A tryptophan, sharing a helix with a tyrosine and a pair of arginines, marked the site studied here on a ModE family molybdenum-binding transcriptional regulator from Paracoccus. The starting design was a helical minibinder of 93 residues. All structures were predicted, and every binding outcome was computed from them rather than measured.

Target sequence: MTLASRRKAIEDERMSDDPRLSLRLHFAQGLTFGRGKADLLQAIADEGSISAAGRAMDMSYRRAWALVEEMNLAFTEPLVDSARGGSGGGGAHLTARGEQVLRDYRALEAVLRHQGEPHLASLRAGLKPAPPAPEASADDAPQTASQTAPQTVVSGEK

Starting binder sequence: MSEERLRAIKRYIRARLREELEEMKELMRKLIRGYPPEERKKRIRKVAKHWLEGTWEEFKRKYSPYISEEELREIYEEYKRGVEEIKEEFLAQ

This is the structural model for those sequences.
């Protein structure tokens, strides 16, 4: 196998979403910041309100509001400005600090995926073959027991 | 729908809502840490005020396929009482 062939195989693995990566930052100040908070900031920028951003993420208004409040209090400047809307889920946008935080987090994600690919490839090469695809279930609606795994709560990013 | 299935659905919804009340407490602890009493009270009241905003409409959208509105309302009233109890607990600190 030539060096060019090895290089191409590594590049093909990097173009894959396998494995899915999850970056969570645990700051000494107590803030945990991960993909959920970054995605919420992005959704607020895209949708123009906390309420609409919550709907776009299948997240209740209260959870979206709570995440925004946590972030606004954690940083020296607020990340989200919603002062014009009065009460409730009125208009909102990222502040300059909110835009910077989102950019910095996304840049870290990119560094991790790009620079980490040799290690991801090494880990992947050691795994047993993938099991057969799980049987699709048309009956995924909730019925009884709380078998549905809760989604990772963005407020509980660990 | 059978009564057995209805009881299971109600149990599931109540379990999810108890988890959300625990998240509310966690948020309150984070937001009041290190602040003087008047600022803590302001933040506690703010969380309680916003916690229920829009929640009934979201509950109807999420659970109406599985449970009647009347029965969902009963569970929602329990949840509202839980929110009020948490608010009062934190204000009393």
């Amino acid at each position: 196998m030539t060096l060019a062939s090895r290089r191409k195989a590594i590049e093909d693995e990097r173009m894959s979403d396998d494995p899915r990566l999850s970056l969570r930052l645990h700051f000494a100040q107590g803030l945990t910041f991960g993909r959920g908070k970054a995605d919420l900031l992005q959704a607020i920028a895209d949708e123009g309100s906390i309420s609409a951003a919550g709907r776009a993420m299948d997240m209740s208004y209260r959870r979206a509001w709570a995440l925004v409040e946590e972030m606004n209090l954690a940083f020296t400047e607020p990340l989200v400005d919603s002062a014009r809307g009065g009460s409730g889920g009125g208009g909102a946008h990222l502040t300059a600090r909110g835009e910077q935080v989102l950019r910095d987090y996304r840049a870290l994600e990119a560094v991790l995926r790009h620079q980490g690919e040799p290690h991801l490839a090494s880990l992947r090469a050691g795994l047993k073959p993938a099991p057969p695809a799980p049987e699709a279930s048309a009956d995924d609606a909730p019925q009884t027991a709380s078998q549905t795994a809760p989604q990772t709560v963005v407020s509980g990013e660990k | 729908m059978s009564e057995e299935r209805l009881r299971a659905i109600k149990r599931y919804i109540r379990a999810r809502l108890r988890e959300e009340l625990e998240e509310m407490k966690e948020l309150m602890r984070k937001l009041i840490r290190g602040y003087p009493p008047e600022e803590r009270k302001k933040r506690i009241r703010k969380v309680a005020k916003h916690w229920l905003e829009g929640t009934w409409e979201e509950f109807k959208r999420k659970y109406s396929p599985y449970i009647s509105e009347e029965e969902l309302r009963e569970i929602y009233e329990e949840y509202k009482r839980g929110v009020e109890e948490i608010k009062e607990e934190f204000l009393a600190q």

In the starting model, binder Glu20 and Glu58 formed salt bridges with target Arg62, and binder Glu23 with target Arg63. Binder Lys46, Val47 and His50 gathered around target Trp65.

## Variant 1: A8V, R43M, E53N, E58Q

The predicted affinity of the A8V, R43M, E53N, E58Q variant came out behind that of the parent sequence, the best design to that point. Binder Ala8 had made no steady contact, whereas Arg43 had rested on target Leu73, Glu53 on target Tyr61, and Glu58 on target Ser60, Tyr61 and Arg62. The variant could not be placed reliably, and no single replacement could be blamed.

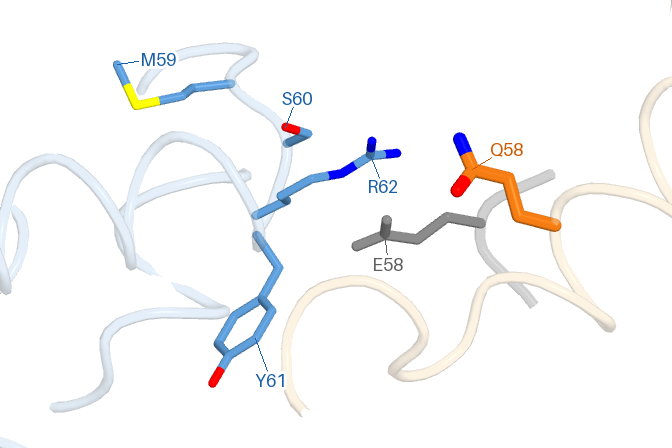
E58Q is shown near target Ser60, Tyr61 and Arg62, with the old side chain gray, the new one orange and the target residues blue. In every panel, a dashed line is a polar contact in that particular model; the text goes by what most predictions agree on, which may be fewer bonds.

## Variant 2: E19M, V47I, E53D, E58R

When E19M, V47I, E53D and E58R went ahead, the parent sequence remained the better predicted binder. No dependable complex emerged. Arginine at binder position 58 may have repelled target Arg62, although the replacements facing target Trp65 and Tyr61 could also have contributed.

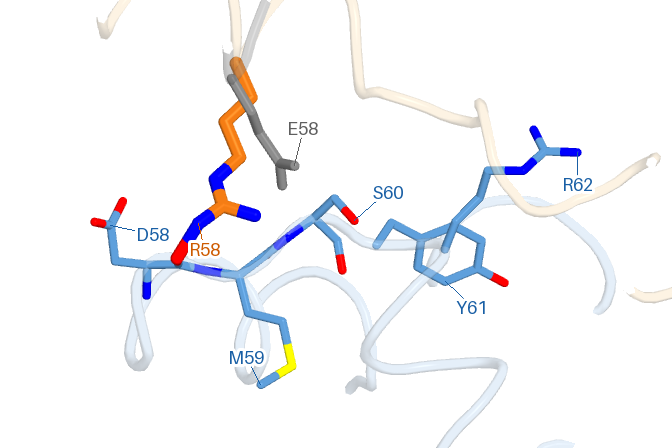
E58R is shown with target Ser60, Tyr61 and Arg62.

## Variant 3: E58Q

E58Q alone, assessed against the target, gave a predicted loss in affinity. From the binder's third helix, Glu58 had touched target Ser60, hydrogen-bonded to the backbone of target Tyr61 and paired with target Arg62. Glutamine kept the size but yielded no reliable complex, suggesting that the negative charge mattered.

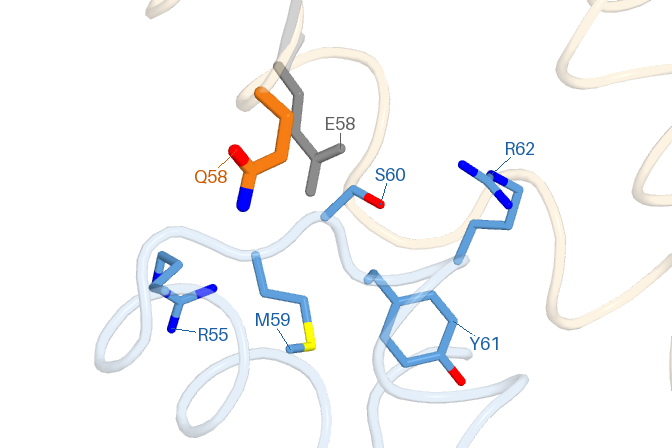
E58Q is shown with target Arg55, Ser60, Tyr61 and Arg62.

## Variant 4: E23L, E58M

E23L with E58M amounted to a downgrade in predicted binding. Neither hydrophobic side chain could reproduce the glutamates' salt bridges to target Arg63 and Arg62, and the binder's placement became uncertain. The separate cost of E23L was unknown.

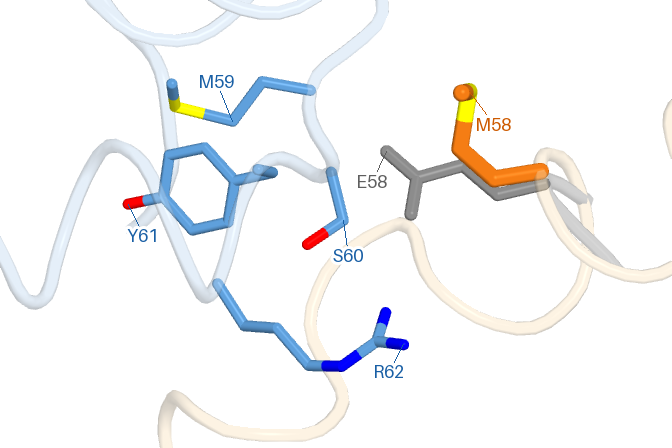
E58M is shown with target Ser60, Tyr61 and Arg62, the variant laid onto the parent's pose.

## Variant 5: E23V, L27M, E58D, F59K

E23V, L27M, E58D and F59K rendered the modelled binder less sticky toward the target. These positions had faced target Arg63, Ala66 and Arg62, and their new contacts could not be established. Aspartate kept the charge at binder position 58 and may have lacked the reach, but the accompanying replacements left that unresolved.

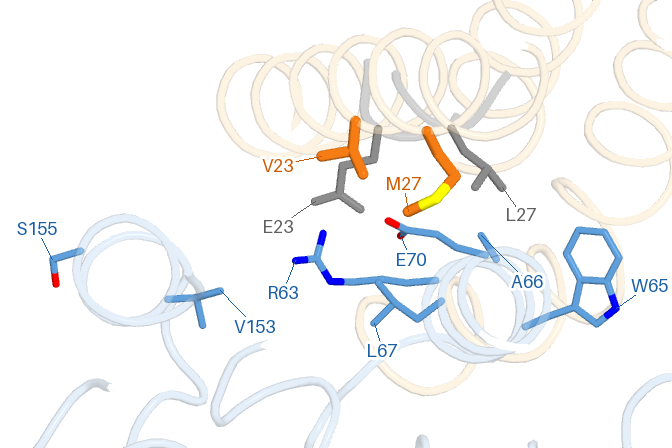
L27M and E23V are shown with target Arg63, Trp65 and Ala66.

## Variant 6: E53L

The predicted affinity of the E53L variant, set against the parent sequence, came out far ahead. Like the glutamate before it, this binder loop residue lay against target Tyr61, but leucine probably suited the aromatic ring better and avoided the cost of stripping water from a charge. The binder shifted, and its His50 gained hydrogen bonds to target Tyr61 and Trp65. E53L was carried forward.

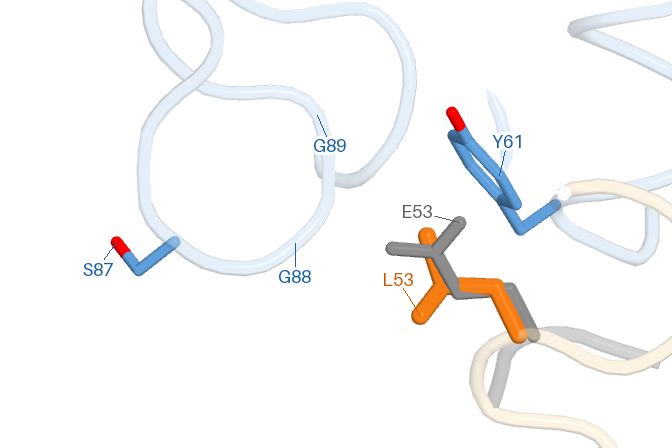
E53L is shown with target Tyr61, Ser87, Gly88 and Gly89.

## Variant 7: W51Y, F59Y

Once W51Y and F59Y were introduced, the parent sequence was outperformed in predicted binding. Binder Trp51 had contacted target Arg62, and Tyr51 reached target Ala66 as well, while binder position 59 still only grazed the arginine. Binder Glu20 and Thr55 settled against target Arg62, although binder Lys46 lost its salt bridge to target Glu69. The smaller ring at position 51 may have allowed a closer fit, but neither replacement was tested alone. Both were retained.

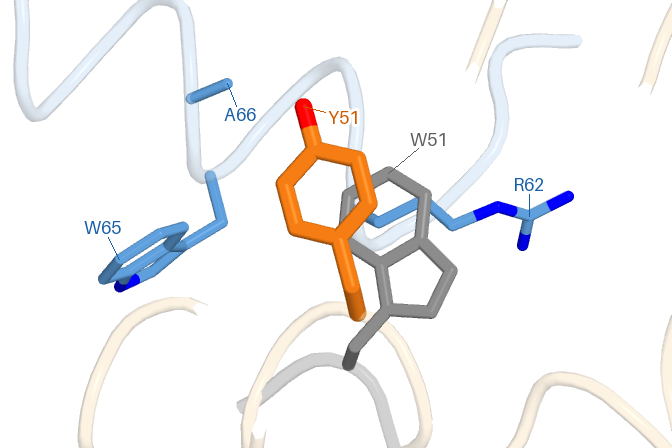
W51Y is shown with target Arg62, Trp65 and Ala66.

## Variant 8: V47I, G54L

The V47I, G54L variant registered a large loss in computed affinity. Binder Val47 had lain against target Trp65, while binder Gly54 had no steady partner. Added bulk or a stiffer loop may have been hard to accommodate in this particular sequence, but no trustworthy complex was available to show it. The parent sequence stood.

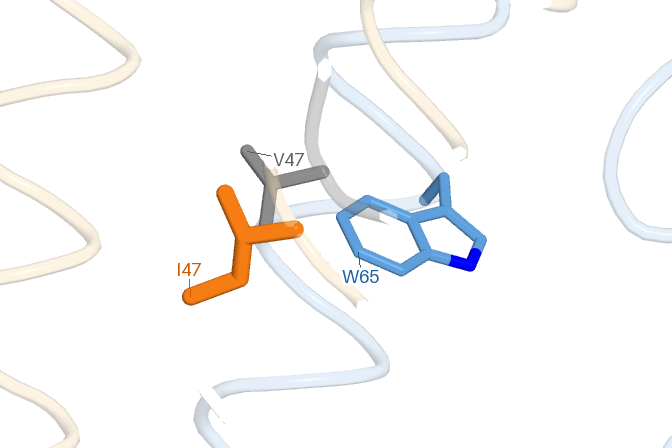
V47I is shown with target Trp65.

## Variant 9: R61I

R61I proved a severe downgrade to predicted binding. Binder Arg61 had merely brushed target Gly156, and isoleucine made no lasting contact. The shifted binder even brought its Arg43 onto target Leu73 and paired its Lys46 with target Glu69 again, so the contacts did not explain the loss.

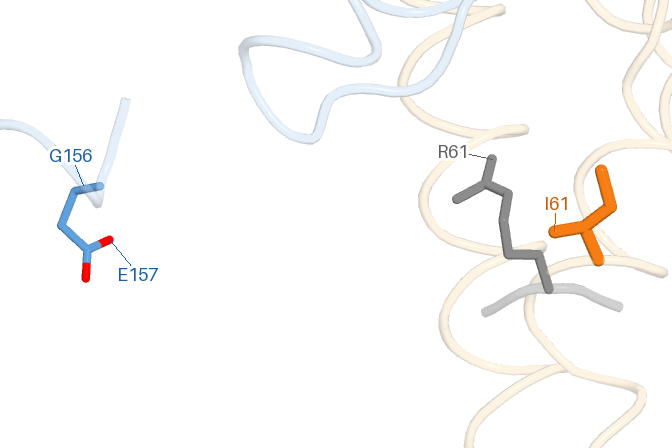
R61I is shown with target Gly156 and Glu157.

## Variant 10: E58L

E58L was predicted to make the binder far less sticky toward the target. Binder Glu58 had still met target Ser60 and formed its salt bridge with target Arg62; with leucine, no convincing arrangement was found. As with glutamine, removing the arginine's charged partner was the likely cause.

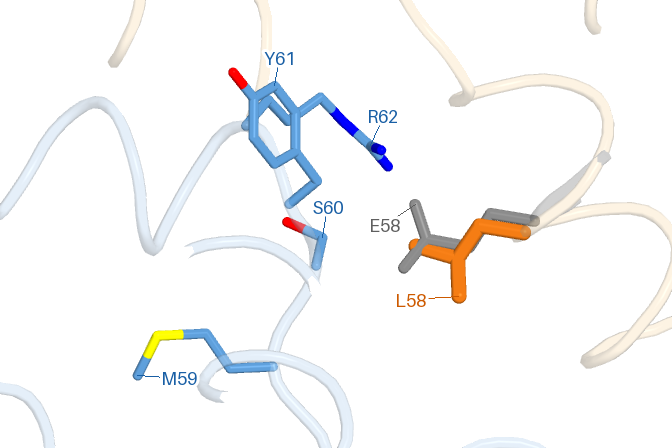
E58L is shown with target Ser60, Tyr61 and Arg62, the variant superimposed on the parent's pose.

## Variant 11: K62L

The computed affinity of the K62L variant fell behind that of the parent sequence. Binder Lys62 had lain along Val153 and Val154 near the target's C terminus, whereas leucine only skimmed target Pro150. The longer lysine chain may have supplied a reach that leucine lacked, and a regained salt bridge between binder Lys46 and target Glu69 did not compensate.

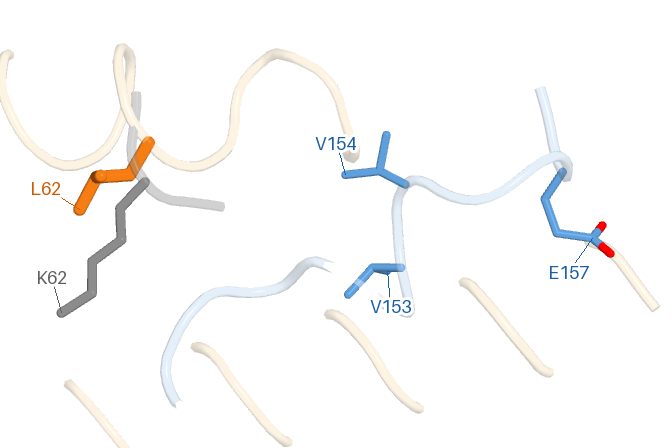
K62L is shown with target Val153, Val154 and Glu157.

## Variant 12: K46R, H50N, R61E, G82S

With K46R, H50N, R61E and G82S in place, the parent sequence remained by far the better predicted binder. Binder Arg46 stayed on target Trp65 and added a salt bridge to target Glu69. Binder Asn50 kept the hydrogen bond to target Tyr61 but lost histidine's packing against it, while binder Glu61 and Ser82 made no steady contact. The missing ring may have mattered, as may the removal of binder Arg61, which had already been costly in R61I.

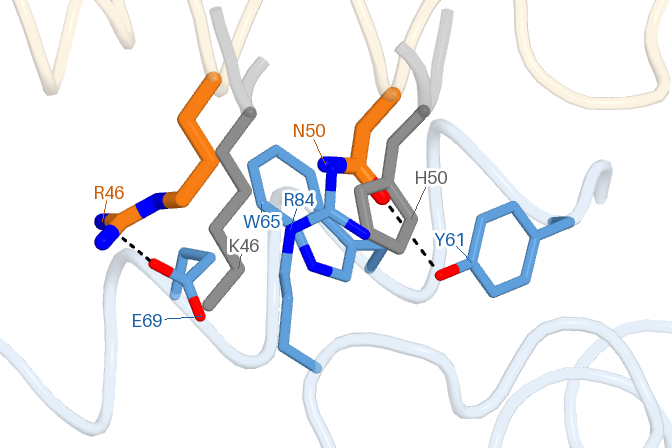
H50N and K46R are shown with target Tyr61, Trp65 and Glu69.

## Variant 13: K46Q, Y66W

Evaluated against the target, K46Q with Y66W showed a loss in predicted affinity. Binder Gln46 preserved the contact with target Trp65. Binder Trp66 extended the tyrosine's contact with target Pro150 to Thr148 and Ala149, hydrogen-bonding to the Thr148 backbone. However, binder Tyr12 left target Ala149 and binder Leu31 left target Leu73, so the local gains may have come at the expense of the overall fit.

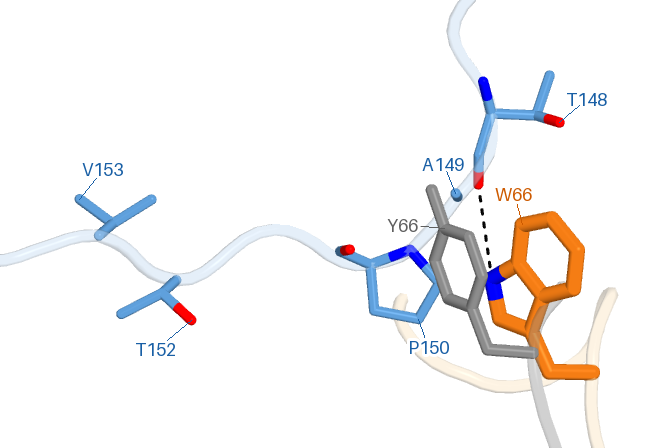
Y66W is shown with target Thr148, Ala149 and Pro150.

## Variant 14: E20R, Y51S, L53G, P65L

Together, E20R, Y51S, L53G and P65L represented a major downgrade in modelled binding. Binder Glu20 and Tyr51 had held target Arg62, and binder Leu53 had covered target Tyr61; binder Pro65 had no steady contact. The variant had no credible placement, plausibly because it reversed a complementary charge while removing packing surface.

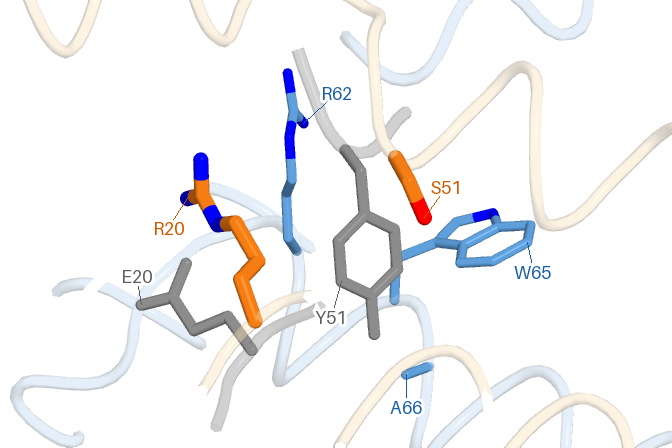
Y51S and E20R are shown with target Arg62, Trp65 and Ala66.

## Variant 15: L27T, V47I, G54L, S64A

L27T, V47I, G54L and S64A rendered the binder stickier toward the target in the prediction, and all were kept. Binder Ile47 remained on target Trp65, and binder Leu54 gained contact with target Tyr61. Binder Thr27 only grazed target Ala66, where leucine had pressed on both Trp65 and Ala66. The binder shifted, bringing its Lys30 and Leu31 against target Glu70 and its Arg43 against target Leu73, while giving up some packing on target Arg62 and Ala149.

Since V47I and G54L had fared badly in the same parent sequence, the difference lay with L27T, S64A or both. Binder position 64 had no steady contact before or after, so room freed by the smaller threonine was the more plausible explanation.

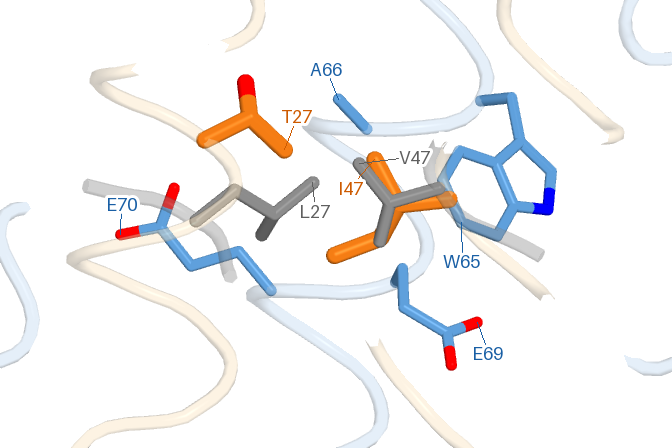
L27T and V47I are shown with target Trp65, Ala66, Glu69 and Glu70.

## The final design and the target's preferences

Variant 15 was the best design overall, with predicted binding far better than at the start. It carried L27T, V47I, W51Y, E53L, G54L, F59Y and S64A.

Final binder sequence: MSEERLRAIKRYIRARLREELEEMKETMRKLIRGYPPEERKKRIRKIAKHYLLLTWEEYKRKYAPYISEEELREIYEEYKRGVEEIKEEFLAQ

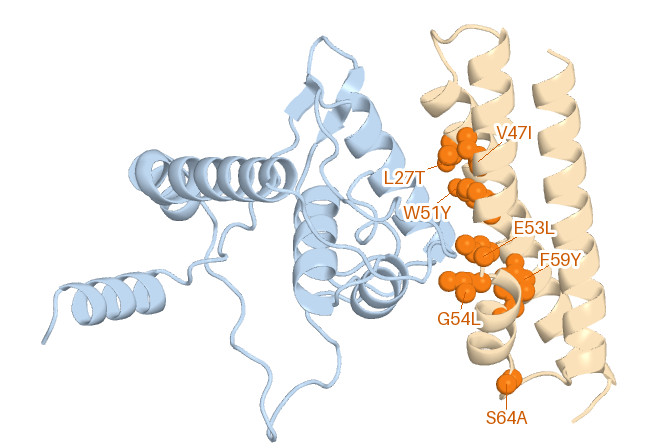
The whole final complex is shown with the target pale blue, the binder pale orange and the side chains that differ from the start as orange spheres.

The predictions favored complementary charges on either side of an aromatic patch. Binder Glu20 and Glu58 paired with target Arg62, supported by binder Tyr51 and Thr55, and binder Glu23 paired with target Arg63. Binder Lys30 and Lys46 met target Glu70 and Glu69, although the Lys46 bridge did not track the outcomes, and binder Leu31 and Arg43 covered target Leu73. Target Tyr61 and Trp65 were best served by leucine at binder position 53, the clearest single gain, beside a histidine at 50 that both packed and hydrogen-bonded. Larger aliphatic side chains at binder positions 47 and 54 were favored only in company with Thr27 and Ala64.

The predictions argued most consistently against replacing binder Glu58. They also disfavored branched hydrophobic residues in place of binder Arg61 or Lys62, and combinations that stripped side-chain contact from target Tyr61 and Arg62.